Side-chain swaps in a minibinder against an archaeal CoA-binding domain

The target was a CoA-binding domain-containing protein from Archaea, and the sequence used may represent a single domain of it. The site combined the start of the chain, a helix in the second half and nearby loops. All structures and binding outcomes were computed from models of the complex, and none was measured.

Target sequence: MILDKPAMIKDLLEKSKTIAVVGMSPNPERDSNKVGKYLIDIGYNVIPVNPTVTEIYGKKTYPSILDIPRDVKIDIVDIFRNPEASKEVVLQAPSLHPKAVWLQLGAESPDVIKTALSENLNVVYGICIMETHKKVSSDTFFSI

Starting binder, 83 residues: SQADRKLAALNRAIEAGDLEDAVLYANMLLWYLDDDSPEYQRLYELVQKYFENGGASEEEAEELWRLIRRMRERFEEFRRRQQ

This is the structural model for those sequences.
């Protein structure tokens, strides 16, 4: 299902421990780096996924979500890829049995969302996981 | 801001008669409103059905357009009062 209500997303974030950050960049100027760093700093077990590097912030980095050791439970697949590449990740994600896939800015399209739902995945889109975590840990999110 | 970019995208979708993009961006904007009105709960339900079914019936599309346009107008009014 689409997780689009604050209570659903707060519950997801509170129950999750391990987040695969697909398309995490080693470049601190990129949003995927800033978000990945934030998640590390607040205590998530972050697994970077990037085929071009082997390590980011001391975390072993894997070329794809399928290369992550099978004994690692992935709760969230957080995706920083274009829609075409994100669709490929979404098709791989069911084998990890995640609680949700999270489509970051630039990954979200109707086709990717429909694909995730057809694979029986929970999907979050339209909001940044970092900004959302900041808001659900305070009351300011609900008082726009 | 992200909210303003999404509003601009919604406005473009409405002008183009592109229901799929309108549904996509309207749901993103609902997040910022955090409004529990029955009208917005209905919009959440129709958005969910739209993506699950891969489209909308003629009646669902008519209801979606009505709810989306009303939500957009209220969002624009809300943003003007904050500026």
């Amino acid at each position: 299902m689409i997780l689009d209500k604050p209570a659903m997303i707060k519950d997801l974030l509170e129950k999750s421990k391990t987040i695969a950050v697909v398309g995490m960049s080693p470049n601190p100027e990129r949003d995927s780096n800033k978000v990945g760093k934030y998640l590390i700093d607040i205590g998530y077990n972050v697994i970077p996924v990037n085929p071009t590097v082997t390590e980011i912030y001391g975390k072993k980095t894997y070329p794809s979500i399928l290369d992550i050791p099978r004994d690692v439970k992935i709760d969230i697949v957080d995706i920083f890829r274009n829609p075409e590449a994100s669709k490929e990740v979404v098709l791989q994600a069911p084998s990890l049995h995640p609680k949700a896939v999270w489509l970051q800015l630039g990954a979200e399209s109707p086709d990717v969302i429909k694909t995730a739902l057809s694979e029986n995945l929970n999907v979050v889109y339209g909001i940044c996981i970092m900004e959302t975590h900041k808001k659900v840990s305070s009351d300011t999110f609900f008082s726009i | 801001s992200q909210a303003d970019r999404k509003l601009a995208a919604l406005n473009r979708a409405i002008e183009a008669g592109d229901l799929e993009d309108a549904v996509l961006y309207a749901n993103m904007l609902l997040w910022y409103l955090d409004d529990d009105s029955p009208e917005y709960q209905r919009l959440y339900e129709l958005v969910q059905k739209y993506f699950e079914n891969g489209g909308a019936s003629e009646e669902e599309a008519e209801e979606l357009w009505r709810l989306i346009r009303r939500m957009r107008e209220r969002f624009e009014e809300f943003r003007r009062r904050q500026q």

The binder initially met the site mainly through its second and third helices, which faced target residues I2 to I9, P110 to K114 and Y125 to I127. Every swap below was made in the binder, and each variant was compared with the parent sequence, meaning the best design up to that point.

The first variant carried L24M, in helix 2, and was predicted to be a greatly improved binder. Leucine had rested on target P110 and Y125, with a backbone hydrogen bond to Y125. Methionine lost that bond but extended the packing to S109 and I113, probably because its flexible, unbranched chain could follow this largely nonpolar surface. Binder Q2 also gained contact with target L105, and binder N27 with target D4. L24M was carried forward.

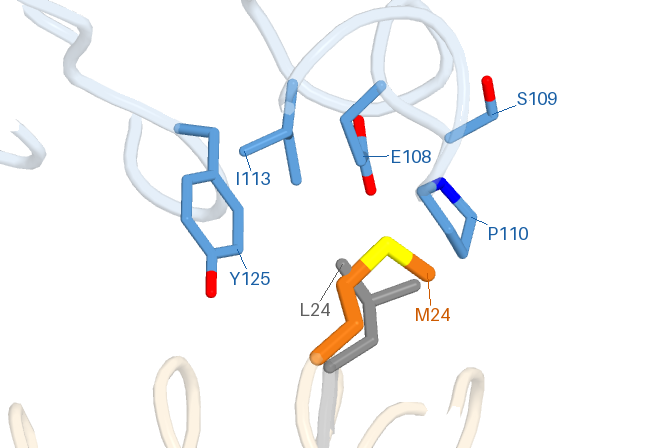
Binder swap L24M beside target E108, S109, P110, I113 and Y125, with the old side chain gray, the new one orange and target residues blue. Each close-up shows one of several predicted models, with close polar atoms joined by dashes; a bond that most other predictions lack is treated as absent in the text.

The predicted affinity conferred by Q2Y, in helix 1, trailed far behind that of the parent sequence. Glutamine and tyrosine both lay against target L105, so the ring brought no new partner, and the contacts did not explain the loss.

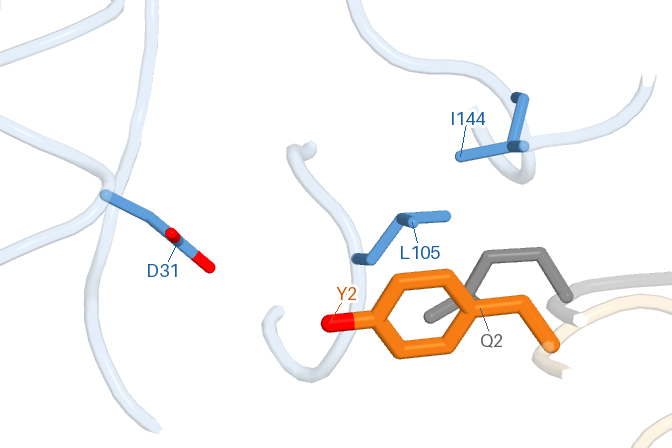
Binder swap Q2Y with target D31, L105 and I144.

The verdict on M28N with W31R, both in helix 2, was sharply reduced binding in the model. Methionine had covered target E108, Y125 and G126, whereas asparagine reached only Y125. Tryptophan had spread across target D4, P6, I9, I127, T132 and F142; arginine kept only I127 and added a hydrogen bond to the Y125 backbone. Polar groups probably replaced this broad packing poorly, although the two effects could not be separated.

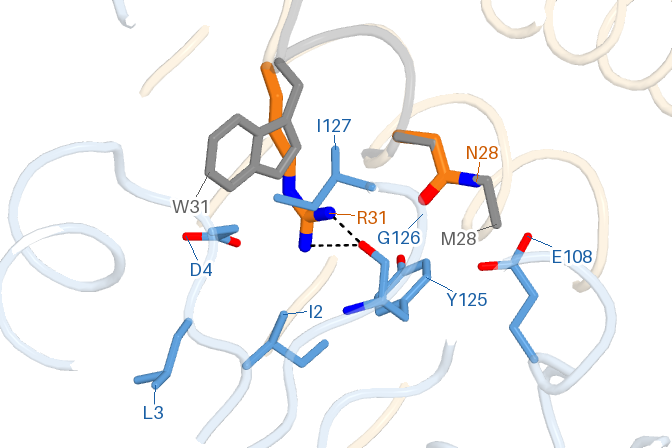
Binder swaps M28N and W31R with target I2, L3, D4, E108 and Y125 to I127.

Carrying V47L, in helix 3, the binder was predicted to bind far worse than the parent sequence. Valine had only grazed target I2 and Y125, and leucine made no lasting contact. Binder M24 gained target E108, but binder N27 lost its hydrogen bond and packing with target D4, and binder W31 lost target T132. The larger side chain may have disturbed how its neighbors met the target.

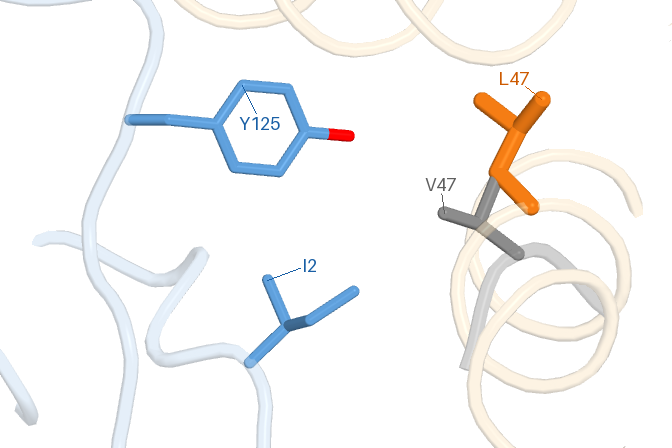
Binder swap V47L with target I2 and Y125.

Put simply, M28A made the modelled binder hold the target much less tightly. Alanine lost target E108 and only brushed Y125 and G126, all of which methionine had covered. As a lone swap, it suggested that position 28 needed a side chain long enough to fill this space.

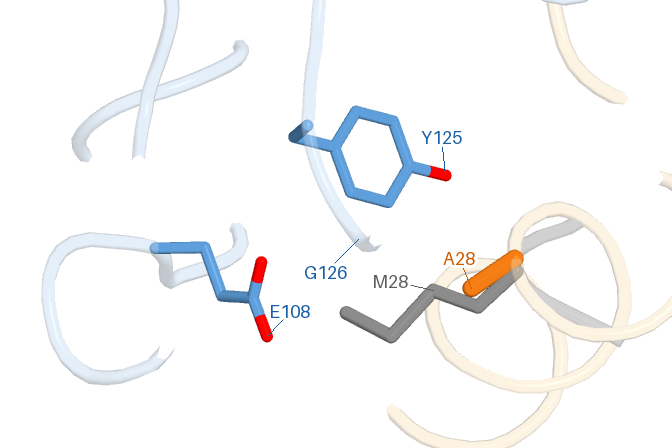
Binder swap M28A with target E108, Y125 and G126.

W31Y together with F51L, the latter in helix 3, underperformed the parent sequence by a wide margin in the prediction. No reliable binding arrangement emerged, so the new contacts were unknown. The swaps shrank both the tryptophan on the target patch around P6, I9 and I127 and the phenylalanine on target I2, P110, I113 and K114. Lost nonpolar surface was a plausible cause, but neither swap could be singled out.

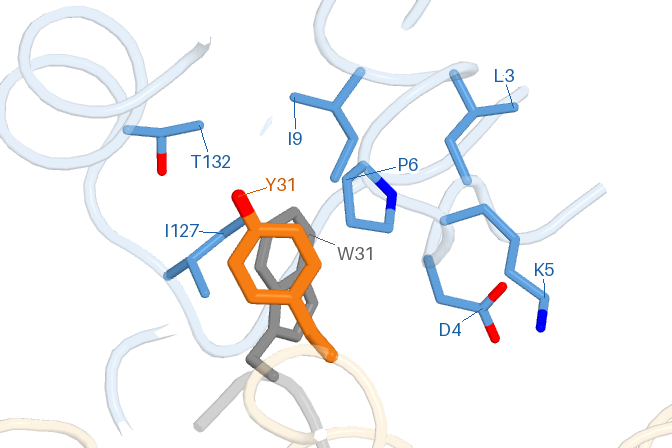
Binder swap W31Y with target L3 to P6, I9, I127 and T132.

The M24Y variant was judged a severely impaired binder in the model. Tyrosine kept methionine's contacts with target S109, P110, I113 and Y125, and even restored the backbone hydrogen bond to Y125. However, binder Q2 lost target L105 and binder M28 lost target E108. The rigid ring may have fitted only at the expense of packing elsewhere.

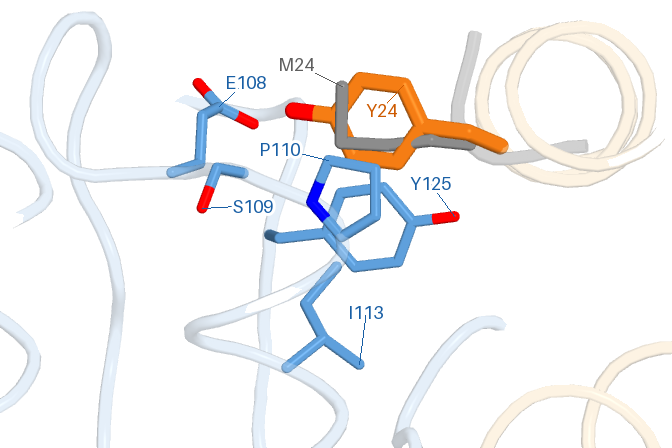
Binder swap M24Y with target E108, S109, P110, I113 and Y125.

The predicted affinity conferred by E20D, in helix 2, exceeded that of the parent sequence. Like glutamate, aspartate lay against target P110 and formed a salt bridge with K114, while binder M24 now also reached target E108. The shorter acid may have preserved the charge pair while letting the helix settle more closely. E20D joined L24M in the parent sequence.

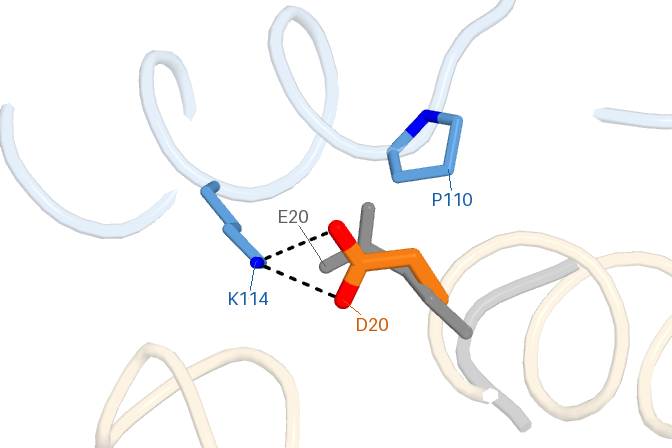
Binder swap E20D with target P110 and K114.

For Y44F, in helix 3, the computed verdict was reduced binding. Tyrosine had rested on target D4 and K5, but phenylalanine kept only D4. Binder W31 also lost target T132 and gained a hydrogen bond to the target Y125 backbone. The hydroxyl probably suited this charged stretch, although it had made no identified hydrogen bond there.

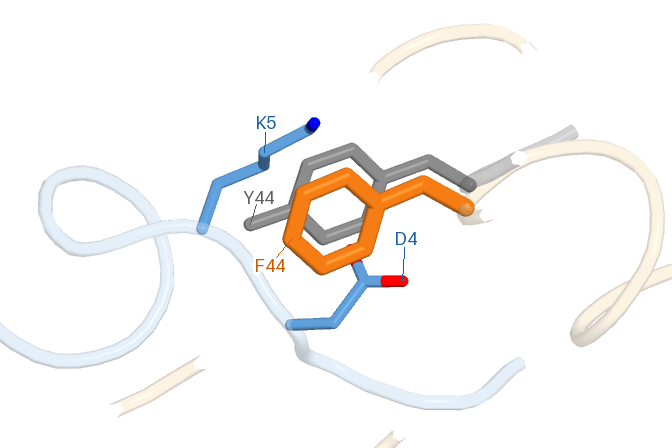
Binder swap Y44F with target D4 and K5.

With F51D and E52S in helix 3, the binder was expected to bind far worse than the parent sequence. The model could not place it on the target with confidence. Binder E52 had only skimmed target M1 and L117, whereas F51 had sat among target I2, P110, I113 and K114. A carboxylate, costly to bury against nonpolar groups, was the likelier cause, but it was not tested alone.

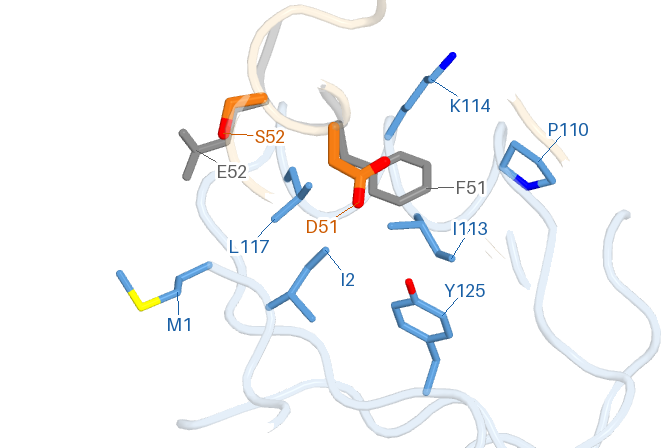
Binder swaps F51D and E52S with target M1, I2, P110, I113, K114, L117 and Y125.

Q2Y, now on the parent sequence containing D20, made the binder stick less tightly in the prediction. Tyrosine kept glutamine's contact with target L105 and formed a hydrogen bond to the G126 backbone. Binder K6 lost its own bond to that backbone and paired with target E108 instead. The new bond was thus an exchange, and this rearrangement could not account for the earlier Q2Y result.

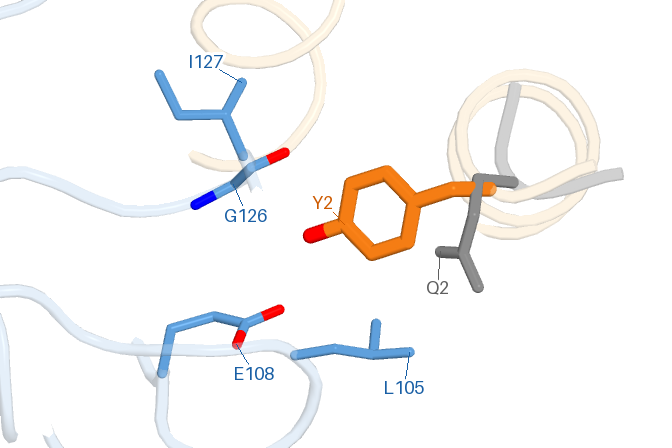
Binder swap Q2Y with target L105, E108, G126 and I127.

Set against the parent sequence, M28V underperformed in the model. Valine retained target Y125 and G126 but did not reach E108. Binder K6 lost its hydrogen bond to target G126, while binder M24 gained a backbone bond to target Y125. As with alanine, the result suggested that nonpolar character could not substitute for methionine's reach.

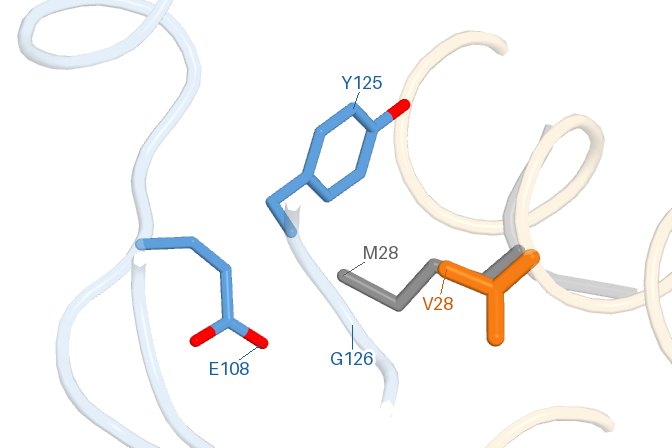
Binder swap M28V with target E108, Y125 and G126.

The Q2E variant was predicted to be a roughly equivalent binder. Glutamate leaned on target L105 just as glutamine had, suggesting that the position tolerated a negative charge on a side chain of similar shape. The parent sequence kept Q2.

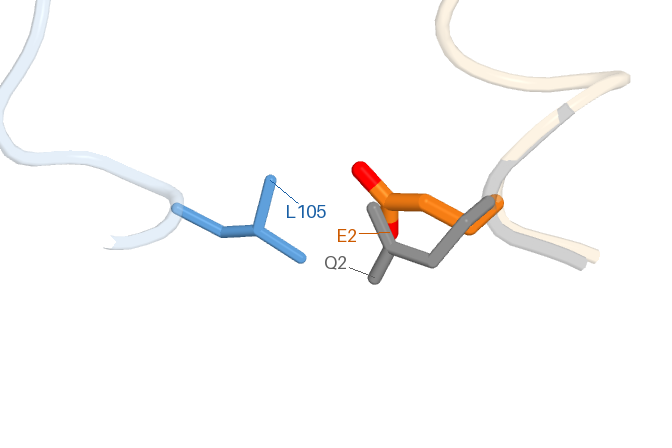
Binder swap Q2E with target L105.

The computed affinity conferred by Q2Y with A3S, both in helix 1, trailed that of the parent sequence. Tyrosine again lay on target L105, serine gave up alanine's faint contact with target I144, and binder M24 gained a backbone hydrogen bond to target Y125. Because Q2Y had already fared poorly alone, the loss could not be assigned to serine.

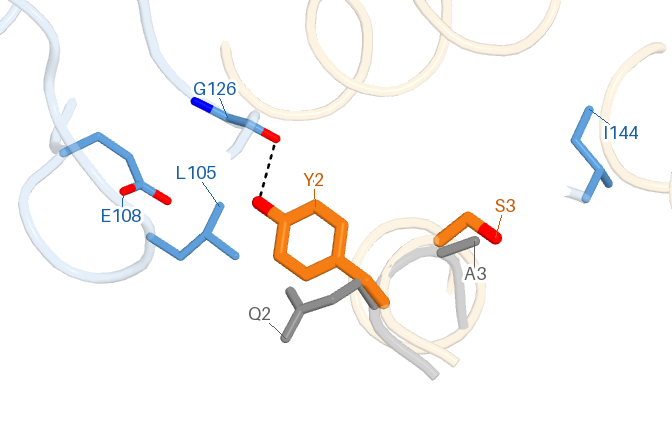
Binder swaps Q2Y and A3S with target L105, E108, G126 and I144.

The verdict on K6L in helix 1, combined with the reversion M24L, was greatly reduced predicted binding. Leucine at position 6 could not replace lysine's hydrogen bond to the target G126 backbone and made no stable contact. Leucine at position 24 regained the backbone bond to target Y125 but gave up E108, S109 and I113. This agreed with the earlier advantage of methionine and left the separate cost of K6L unknown.

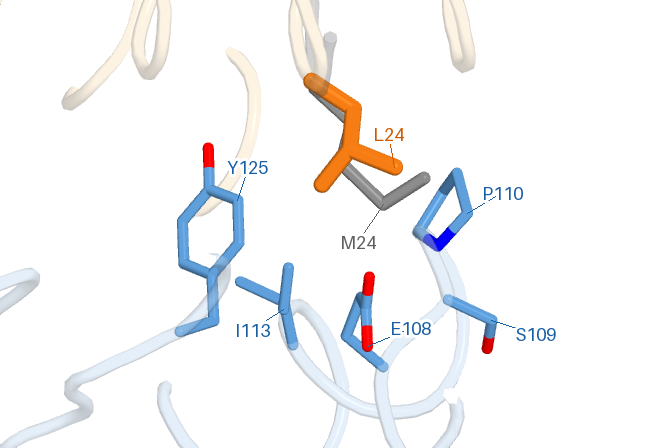
Binder swap M24L with target E108, S109, P110, I113 and Y125.

Carrying D35H, in the loop after helix 2, and K49E, in helix 3, the binder was predicted to bind better than the parent sequence. Aspartate had made no lasting contact, whereas histidine rested on target P6, plausibly because its flat ring suited the proline. Position 49 had no persistent target contact with either residue, and binder W31 exchanged target T132 for F141. Neither swap was tested alone, so the gain belonged to the pair, and both were retained.

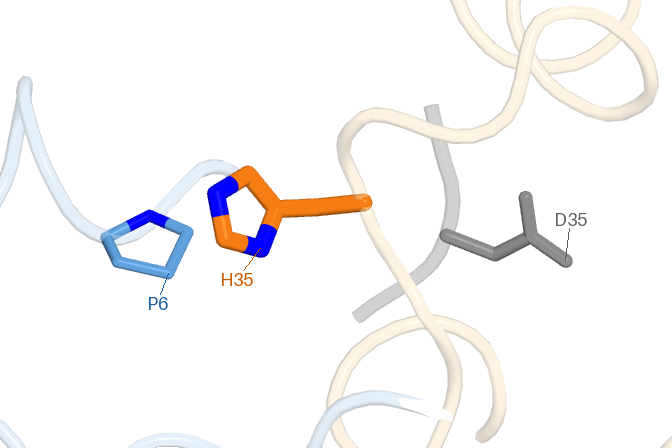
Binder swap D35H beside target P6, with the old binder superimposed on the new pose.

N27H, in helix 2, left the modelled binder holding the target about as tightly as before. Histidine preserved asparagine's packing and hydrogen bonds with target D4 and Y125 and added contact with I2. Binder W31 gained target G126 and binder Q48 bonded to target D4, but binder Q41 lost its hydrogen bond to target K5. These changes may have offset one another, and N27 was kept.

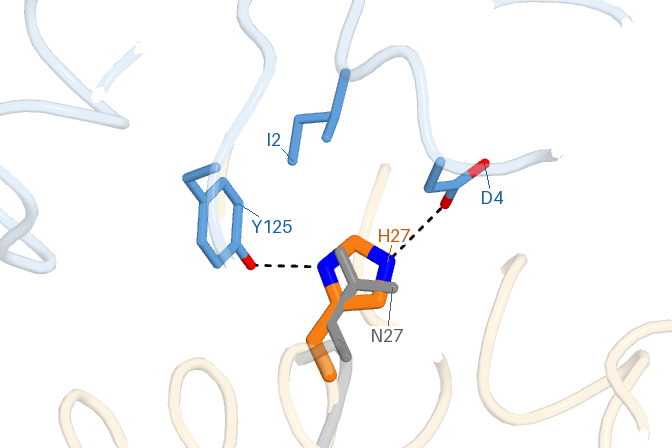
Binder swap N27H with target I2, D4 and Y125.

The best design overall carried E20D, L24M, D35H and K49E. It was predicted to bind far better than the starting binder, with a confidently modelled interface.

Final binder: SQADRKLAALNRAIEAGDLDDAVMYANMLLWYLDHDSPEYQRLYELVQEYFENGGASEEEAEELWRLIRRMRERFEEFRRRQQ

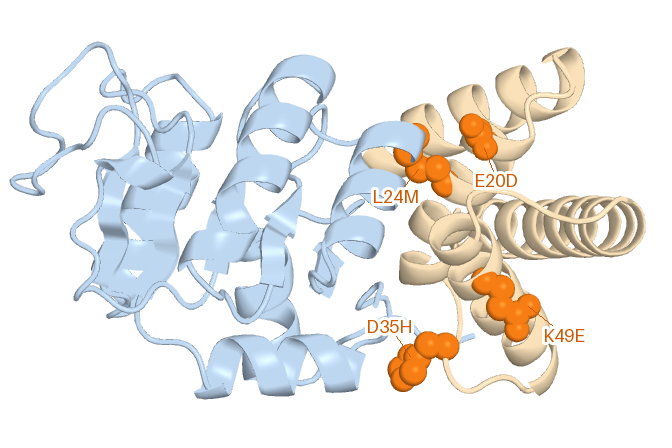
The whole final complex, with the target pale blue, the binder pale orange and side chains that differ from the start shown as orange spheres.

For this target, the predictions favored long, flexible nonpolar side chains at the center of the interface: methionine at binder position 24, spanning target E108 to P110, I113 and Y125, and at position 28, over target E108, Y125 and G126. Large aromatics flanked them, with binder W31 on target P6, I9 and I127 and binder F51 on target I2, P110 and I113, although these were only ever changed in paired swaps.

Around this core, the models favored a short acid at binder position 20 facing target K114, tyrosine at 44 against target D4 and K5, and H35 on target P6 in combination with binder E49. Position 27 accepted asparagine or histidine, each hydrogen bonding to target D4 and Y125, and position 2 accepted glutamine or glutamate. Binder K6, Q41 and Q48 supplied further hydrogen bonds whose individual value was not isolated. The predictions argued against tyrosine at binder position 2, leucine or tyrosine at 24, shorter residues at 28, phenylalanine at 44, leucine at 47, and combinations that made 31 or 51 smaller or charged.